Mutating an antibody Fv against a DUF2283 domain-containing protein

The target, a DUF2283 domain-containing protein from a Dehalococcoidia bacterium: MKLEYDRKADAIYIYLSDAPYSYGRDLDKERRIDYAEDDTPIGVELLCVSEGLITDGLPNRAEIEQALSDRGIKIFA

The starting Fv, with heavy (HC) and light (LC) chains each numbered sequentially: VH: EVQLVESGGGLVQPGGSLRLSCAASGFTISTNEMHWVRQAPGKGLEWVAYIYARVSYTSYADSVKGRFTISADTSKNTAYLQMNSLRAEDTAVYYCARQKLSELSPGGDPLTTGMDYWGQGTLVTVSS VL: DIQMTQSPSSLSASVGDRVTITCRASQSISNALAWYQQKPGKAPKLLIYSASSLQSGVPSRFSGSRSGTDFTLTISSLQPEDFATYYCQQDYSETDTFGQGTKVEIK

This is the structural model for those sequences.
């Protein structure tokens, strides 16, 4: 699972699929899910990373949590 | 092919305004950092600002903060630099540049990136 | 702000020489340093990123290294096309900072 980080923006992008981007939807101010045209989740945008992340409602949640943990990123329960 | 083309430079009086454009092709600007870097005649490089449009994040050098605004129009794949209250010391060639995001690896040091593609530059002259 | 002190400001060298250019950061920046080459009238070209990683298409005679807050660009055997100005750049802090540049001239 590929994770990209902008340290200055305090933001992570998580890649879920190589399918082309079509649209995105916000779960809230800090979390967005991007989708392909067929509604396949292709990526997740997470903000305020240094304060800790909330993974509730994310696609592929268990895999995302493992990837974040493997990289030492704080997750709230 | 990745290309960046700046435009909008010219001669302007002190206190005036200009808007620079950076038209990008061969990649999507919203998924990259877009930077403005300037170089005064005979001088070194000075970073000006960057935007990470995916998350609406901007950052500015202290020398331009409050006077310049970086923005992006993702439908046109174009970044902008709105320059207000221009001063003689803003005279420079202005480059736009792309920088990829850093990849996070498990247990390893974070890799950083650099500005791997640059435009040709556009000259801004601030003079009476 | 993080200051990048680049040395020397200029140097003269012959084709085939080993050339080293140093940047010192005013505080720790981890590996968040890049090296650029610029020729007159041209945009800068990325050589090295992440302190020591060679950019695609850049000749292997270019290398970068780090010791604490000291960063070094080395050209192992200077070629005629390497006469240019070189800049280091940090992107660790909220504001990026370039060194003042090093001009490499023909001896």
């Amino acid at each position: 699972m590929k994770l990209e980080y902008d340290r200055k923006a305090d933001a992570i992008y998580i890649y879920l699929s190589d399918a082309p981007y079509s649209y995105g939807r916000d779960l809230d101010k800090e979390r967005r899910i991007d989708y392909a045209e067929d509604d396949t989740p292709i990526g997740v945008e997470l903000l305020c990373v240094s304060e800790g992340l909330i993974t509730d409602g994310l696609p592929n949640r268990a895999e995302i949590e493992q990837a974040l943990s493997d990289r030492g990123i704080k997750i709230f329960a | 092919e990745v290309q960046l083309v700046e435009s909008g430079g010219g001669l302007v009086q002190p206190g005036g305004s200009l808007r620079l454009s950076c038209a990008a092709s061969g990649f999507t600007i919203s998924t990259n950092e877009m930077h403005w870097v300037r170089q005064a005649p005979g001088k070194g490089l000075e970073w000006v600002a960057y935007i990470y449009a995916r998350v609406s994040y901007t950052s500015y050098a202290d020398s331009v903060k409050g006077r310049f605004t970086i923005s992006a129009d993702t439908s046109k794949n174009t970044a902008y630099l709105q320059m207000n209250s221009l001063r003689a010391e803003d005279t420079a060639v202005y480059y736009c540049a792309r920088q990829k995001l850093s990849e996070l690896s498990p247990g390893g040091d974070p890799l950083t990136t650099g500005m791997d593609y640059w435009g040709q530059g556009t000259l801004v002259t601030v003079s009476s | 702000d993080i200051q990048m002190t680049q040395s020397p400001s200029s140097l003269s060298a012959s084709v085939g020489d080993r050339v080293t250019i140093t940047c010192r950061a005013s505080q720790s920046i981890s590996n968040a340093l890049a090296w650029y080459q610029q020729k007159p009238g041209k945009a800068p070209k990325l050589l090295i990123y992440s302190a020591s990683s060679l950019q695609s298409g850049v000749p292997s005679r270019f290398s970068g290294s780090r010791s604490g807050t000291d960063f070094t660009l080395t050209i192992s055997s200077l070629q005629p096309e390497d006469f240019a100005t070189y800049y280091c750049q940090q992107d660790y802090s909220e504001t990026d900072t370039f060194g003042q540049g090093t001009k490499v001239e023909i001896k």

All structures and outcomes here were computed, and none was confirmed by experiment.

1. The first design changed HC Leu101 to Val and LC Glu94 to Gln. The leucine, in CDR-H3, had rested against target Glu4 and Asp6, while the glutamate, in CDR-L3, grazed target Lys8. Predicted engagement intensified relative to the start, and this design became the incumbent. Valine kept the leucine's partners and added target Tyr5. Its compact, branched shape may have suited that strand, though the two mutations were not tested separately.

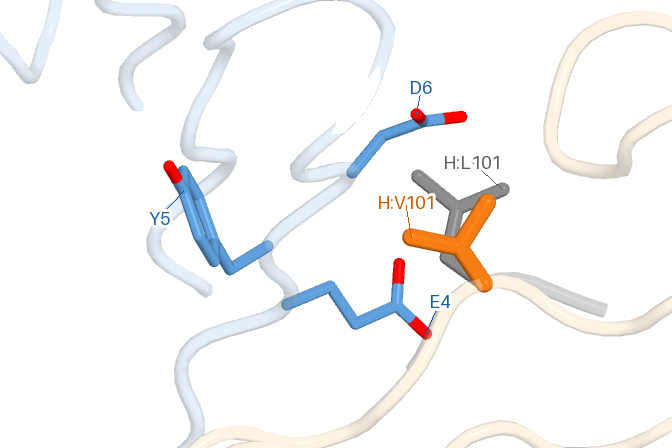
HC Leu101 to Val beside target Glu4, Tyr5 and Asp6, with the old side chain gray, the new one orange and target residues blue. Throughout, dashed lines are the polar contacts of just the one model drawn; some don't hold up in repeat predictions, and the text doesn't count them.

2. HC Arg54 to Ser came with LC Asp96 to Glu. The CDR-H2 arginine had formed a salt bridge with target Glu4, leaned on Tyr13 and hydrogen-bonded to Tyr15; the aspartate had paired with target Lys8. The modelled complex bound far less tightly than the incumbent. Glutamate preserved the lysine pairing, but serine only skimmed target Tyr13 and Glu45, so uncompensated loss of the arginine's contacts was a plausible cause.

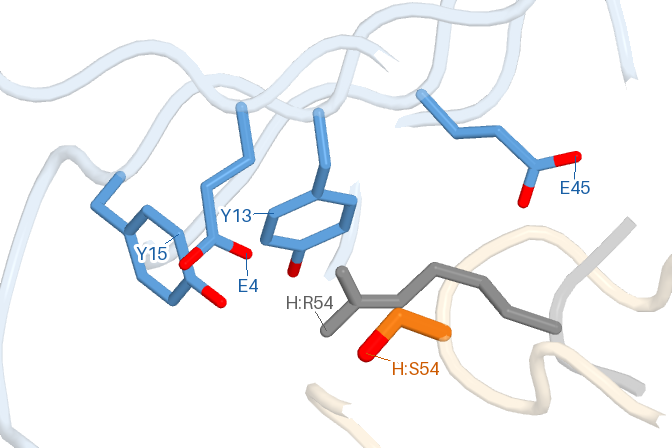
HC Arg54 to Ser, with target Glu4, Tyr13, Tyr15 and Glu45.

3. Next came HC Ser102 to Leu and HC Ser105 to Ala. The first serine had shared a backbone hydrogen bond with target Tyr5, and the second had brushed target Arg71. The computed verdict was an impaired binder. The backbone bond disappeared, and neighbouring HC Val101 lost its packing against target Glu4 and Tyr5. Leucine's bulk may have pushed the loop away from the strand.

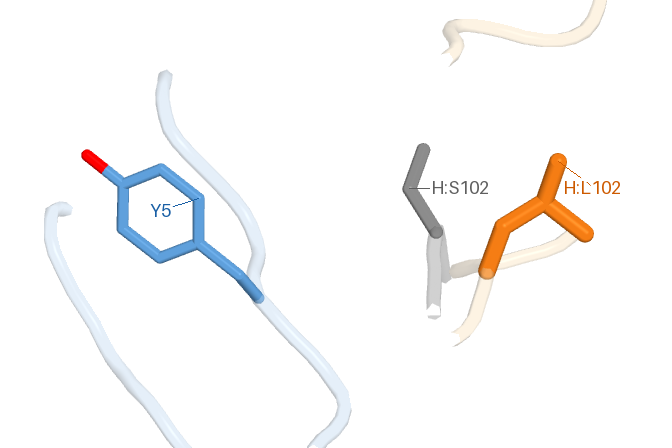
HC Ser102 to Leu, with target Tyr5.

4. HC Ser102 to Ala was paired with HC Pro110 to Val. Both old residues had met target Tyr5, the serine through its backbone and the proline by packing. Carrying these mutations, the Fv was predicted to be a stronger binder, and it became the incumbent. Alanine retained the backbone bond, suggesting that a small side chain sufficed there. Valine found no steady partner, while HC Tyr50 gained a hydrogen bond to target Asp6 and HC Leu104 settled against target Leu3.

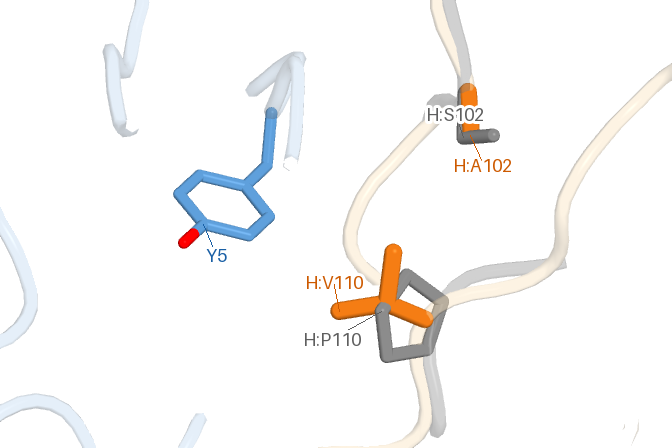
HC Ser102 to Ala and HC Pro110 to Val, with target Tyr5.

5. This design combined HC Arg54 to Gly, HC Val101 to Ile, HC Gly107 to Arg and LC Ser93 to Gly. On the target, the arginine had held Glu4, Tyr13 and Tyr15, the valine had covered Glu4 through Asp6, the glycine had bonded to Asp70's backbone, and the serine had grazed Arg7 and Lys8. Expected binding was on par with the incumbent, which stayed. The arginine's contacts and the Asp70 bond vanished, but the backbones of LC Gly93 and HC Ser105 bonded to target Lys8 and Arg71, respectively. Gains may have offset losses, so HC Arg54 was apparently dispensable in this setting.

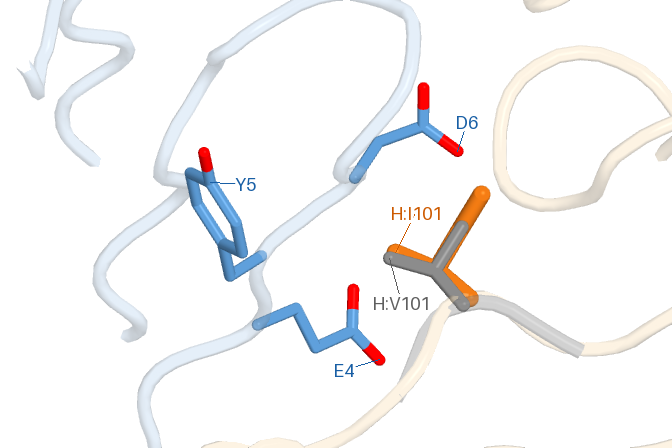
HC Val101 to Ile, with target Glu4, Tyr5 and Asp6.

6. HC Arg54 to Lys accompanied HC Gly108 to Tyr. The arginine had engaged target Glu4, Tyr13 and Tyr15, whereas the glycine lay at the fringe of target Asp70 and Arg71. Predicted engagement faded sharply against the incumbent. No reliable binding arrangement emerged, so contacts could not explain the result. Glycine permits backbone angles that tyrosine disfavors, making a distorted loop one possibility.

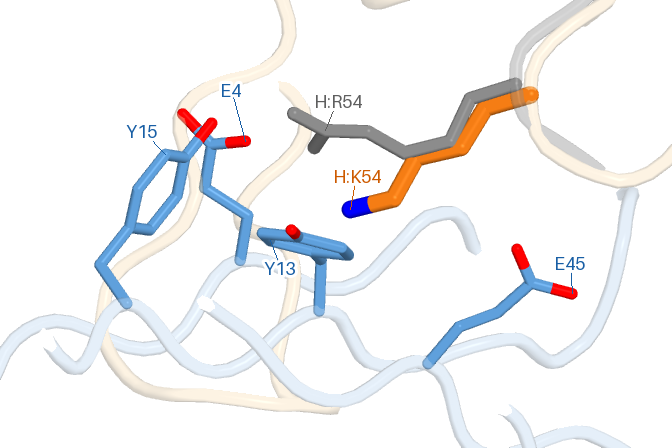
HC Arg54 to Lys, laid onto the earlier design's pose, with target Glu4, Tyr13, Tyr15 and Glu45.

7. The mutations here were HC Ser30 to Arg and HC Ser105 to Leu. The former serine, in CDR-H1, had lacked a stable partner, and the latter had skimmed target Arg71. The modelled complex bound more tightly, making this the incumbent. Arginine reached target Tyr21, while leucine remained peripheral. HC Leu104 also gained packing against target Ile12, as did LC Gln94 against target Lys8. The long arginine may have helped by widening the interface.

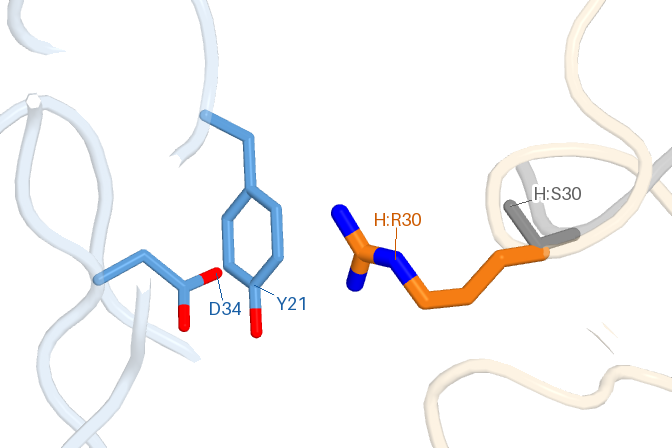
HC Ser30 to Arg, with target Tyr21 and Asp34.

8. HC Glu103 to Leu, HC Thr112 to Ser and HC Thr113 to Leu joined LC Ser93 to Gly. The glutamate had lain against target Lys2, neither threonine had a steady contact, and the serine had brushed target Lys8. The prediction was an improved binder, which became the incumbent. HC Leu103 still met Lys2, whose hydrocarbon stem can accept a nonpolar neighbour. LC Gly93 again bonded to Lys8 through its backbone, and HC Val110 reached target Arg7. These additions perhaps helped, but no single mutation could be credited.

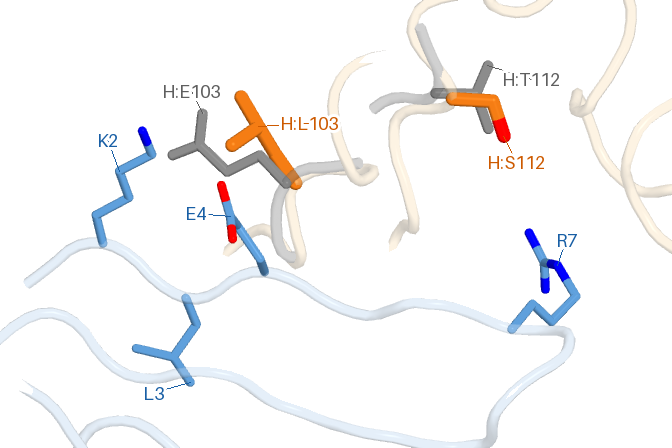
HC Glu103 to Leu and HC Thr112 to Ser, with target Lys2, Leu3, Glu4 and Arg7.

9. HC Arg54 to His was tried with LC Asp91 to Leu. The arginine had paired with target Glu4 and rested on Tyr13; the aspartate had only glancing contact with target Arg7 and Lys8. With both mutations, the Fv was predicted to bind more weakly than the incumbent. Histidine kept Tyr13 and hydrogen-bonded to target Asp34, which perhaps failed to repay the lost salt bridge. HC Val110 also lost its packing against target Arg7.

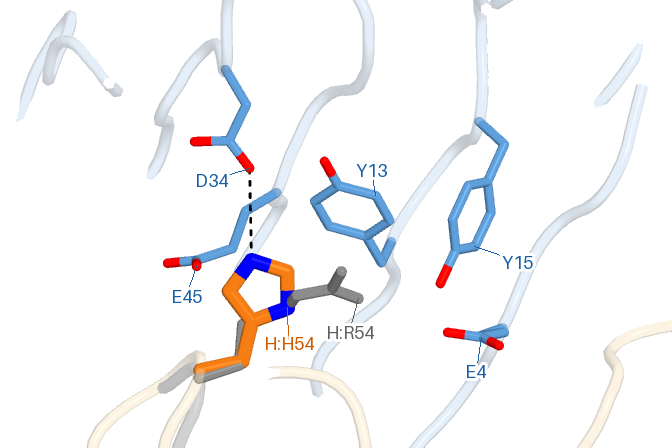
HC Arg54 to His, with target Glu4, Tyr13, Tyr15, Asp34 and Glu45.

10. This design changed HC Val55 to Ser and HC Val110 to Leu. The first valine had sat against target Glu45 and Leu47, the second against target Tyr5 and Arg7. Binding was expected to roughly match the incumbent, which was retained. Serine exchanged packing for a hydrogen bond to Glu45, and leucine kept only Tyr5. A patch with both charged and nonpolar groups could plausibly accept either kind of partner.

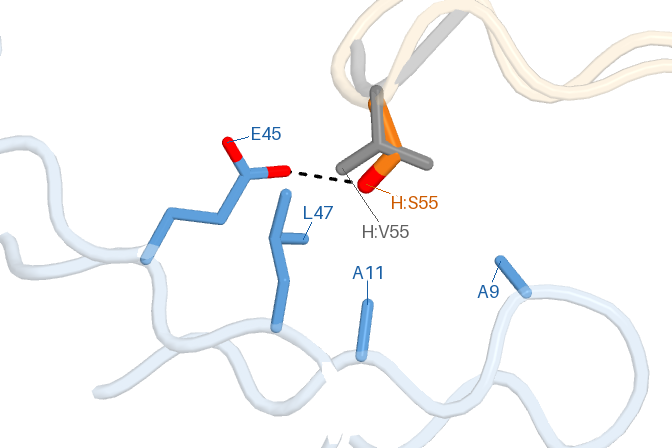
HC Val55 to Ser, with target Ala9, Ala11, Glu45 and Leu47.

11. HC Tyr50 to Trp came with HC Val55 to Thr. The tyrosine had hydrogen-bonded to target Asp6 and pressed against it and Lys8, while the valine touched target Glu45 and Leu47. Computed engagement fell far below the incumbent's. Tryptophan kept the packing without the hydrogen bond, and threonine made only faint contacts. Since serine had been tolerated at HC position 55, the missing tyrosine hydroxyl was a reasonable suspect, although threonine also failed to reproduce serine's bond.

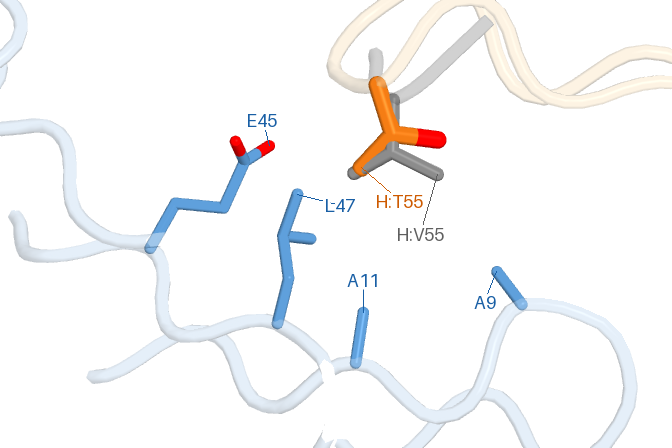
HC Val55 to Thr, with target Ala9, Ala11, Glu45 and Leu47.

12. Next were HC Leu104 to Tyr and HC Gly108 to Thr. The leucine had nestled among target Leu3, Tyr5, Ile12, Arg71 and Ile73, with backbone bonds to Leu3 and Arg71; the glycine had grazed target Asp70 and Arg71. The modelled complex bound far less tightly than the incumbent. Yet tyrosine kept the leucine's contacts and added a bond to Arg71's backbone, while threonine had no steady partner and LC Gly93 lost its bond to target Lys8. Contacts explained little of so large a drop; replacing the flexible glycine may have strained the loop.

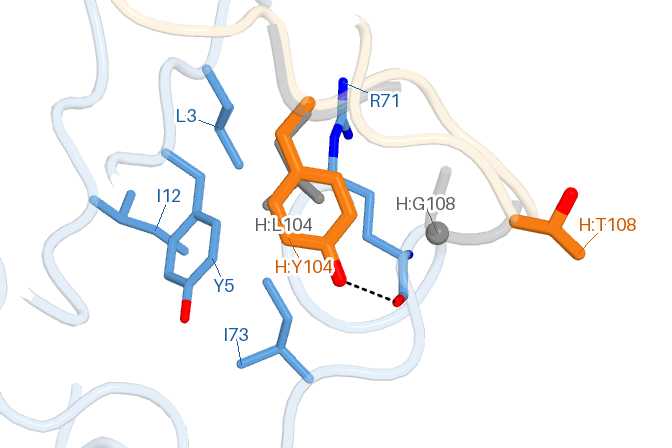
HC Leu104 to Tyr and HC Gly108 to Thr, with target Leu3, Tyr5, Ile12, Arg71 and Ile73.

13. This design combined HC Tyr50 to Thr, HC Arg54 to Lys, HC Ser59 to Ile and LC Tyr92 to Asn. On the target, the HC tyrosine had held Asp6 and Lys8, the arginine Glu4 and Tyr13, and the LC tyrosine Arg7; the serine scarcely reached Lys8. The computed verdict was a severely impaired binder. Threonine made no steady contact, and lysine kept Tyr13 but, despite its charge, formed no salt bridge. Asparagine bonded to Arg7 through its backbone. Several losses probably added up.

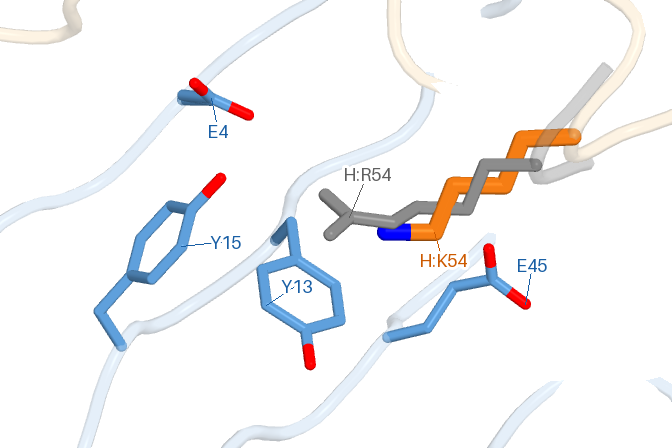
HC Arg54 to Lys, with target Glu4, Tyr13, Tyr15 and Glu45.

14. HC Val55 to Leu accompanied HC Leu104 to Trp. The valine had touched target Glu45 and Leu47, and the leucine had occupied the pocket around target Tyr5 and Ile12. Carrying both, the Fv was predicted to bind much like the incumbent, which stayed. Each new residue kept its predecessor's partners, and tryptophan also reached target Val49. The pocket apparently had room for a large ring, which argued against bulk alone as the trouble in design 12.

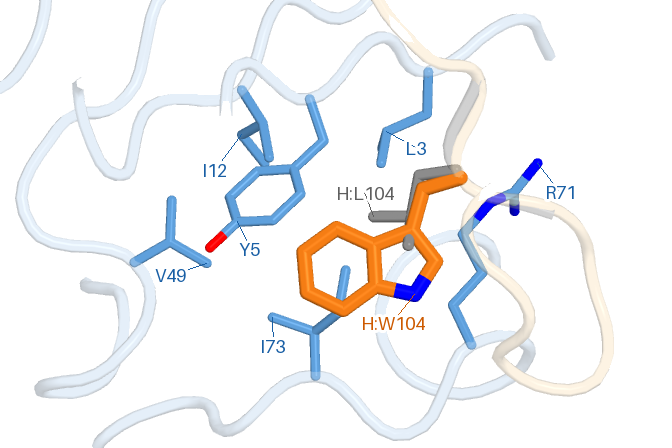
HC Leu104 to Trp, with target Leu3, Tyr5, Ile12, Val49, Arg71 and Ile73.

15. HC Arg54 to Phe, HC Val55 to Ile and HC Leu103 to Gly joined LC Gln94 to Arg. The old HC residues had contacted target Glu4 and Tyr13, Glu45 and Leu47, and Lys2, respectively; the glutamine had packed against target Lys8 and bonded to its backbone. Expected binding was far weaker than the incumbent's. The Fv could not be placed with confidence, leaving no contacts to interpret. Repulsion between the new arginine and target Lys8 was one possibility among several.

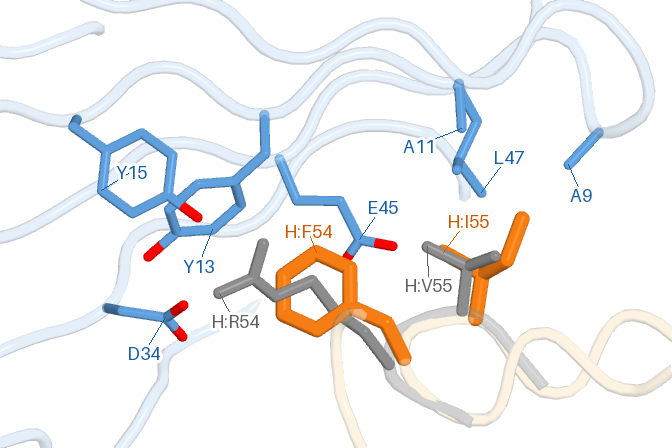
HC Val55 to Ile and HC Arg54 to Phe, laid onto the earlier design's pose, with target residues including Tyr13, Glu45 and Leu47.

16. HC Arg54 to Asn was paired with HC Leu105 to Phe. The arginine had engaged target Glu4 and Tyr13, and the leucine had brushed target Arg71. Predicted engagement faded relative to the incumbent. Asparagine kept Tyr13 and hydrogen-bonded to target Arg32, while phenylalanine stayed peripheral. The new bonding apparently did not offset losing the salt bridge and, elsewhere, contacts with target Tyr5, Arg7 and Lys8.

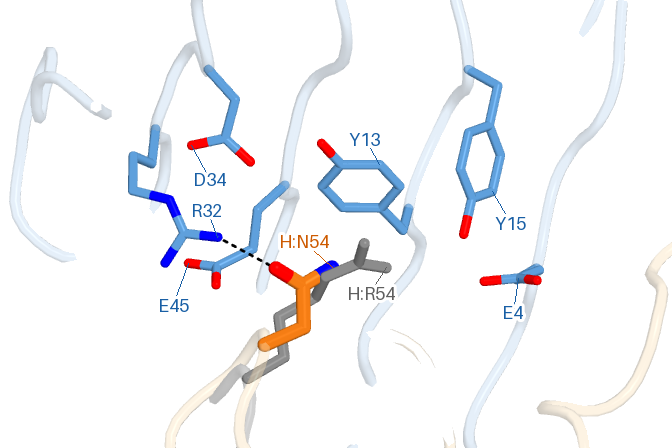
HC Arg54 to Asn, with target Glu4, Tyr13, Tyr15, Arg32, Asp34 and Glu45.

The best overall was design 8, which accumulated the mutations of designs 1, 4, 7 and 8. Its interface was confidently modelled, and it was predicted to bind far better than the start.

Its sequence: VH: EVQLVESGGGLVQPGGSLRLSCAASGFTIRTNEMHWVRQAPGKGLEWVAYIYARVSYTSYADSVKGRFTISADTSKNTAYLQMNSLRAEDTAVYYCARQKVALLLPGGDVLSLGMDYWGQGTLVTVSS VL: DIQMTQSPSSLSASVGDRVTITCRASQSISNALAWYQQKPGKAPKLLIYSASSLQSGVPSRFSGSRSGTDFTLTISSLQPEDFATYYCQQDYGQTDTFGQGTKVEIK

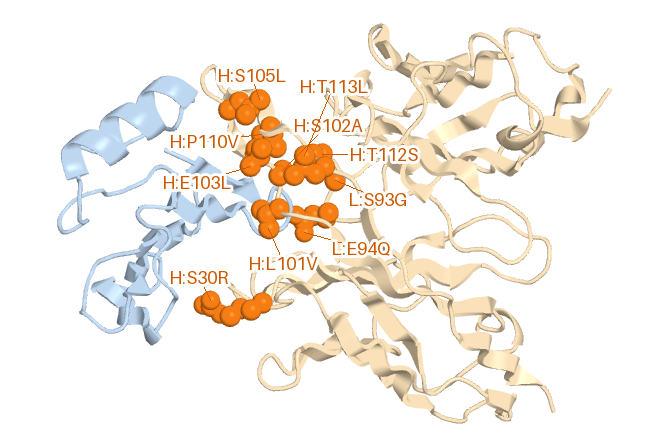
The whole final complex, with the target pale blue, the binder pale orange and side chains that differ from the start as orange spheres.

The predictions favored a CDR-H3 whose backbone bonded to the target's first strand, through HC Ala102 to Tyr5 and HC Leu104 to Leu3. They preferred valine at HC 101, a small residue at HC 102 and a substantial hydrophobic side chain at HC 104, where leucine sufficed. Around target Asp6, Arg7 and Lys8, they favored a hydrogen-bonding tyrosine at HC 50, supported by HC Tyr57, LC Tyr92, LC Gly93, LC Gln94 and an acid at LC 96. Arginine suited HC 30, beside target Tyr21, and HC 54, opposite target Glu4, while HC 55 accepted valine, leucine or serine.

The predictions disfavored designs that put bulk at HC 102 or replaced HC Tyr50 or HC Gly108. Replacing HC Arg54, even with lysine, accompanied weaker predicted binding in every case except the glycine-containing design 5. Because every mutation came with others, each of these preferences remained an inference.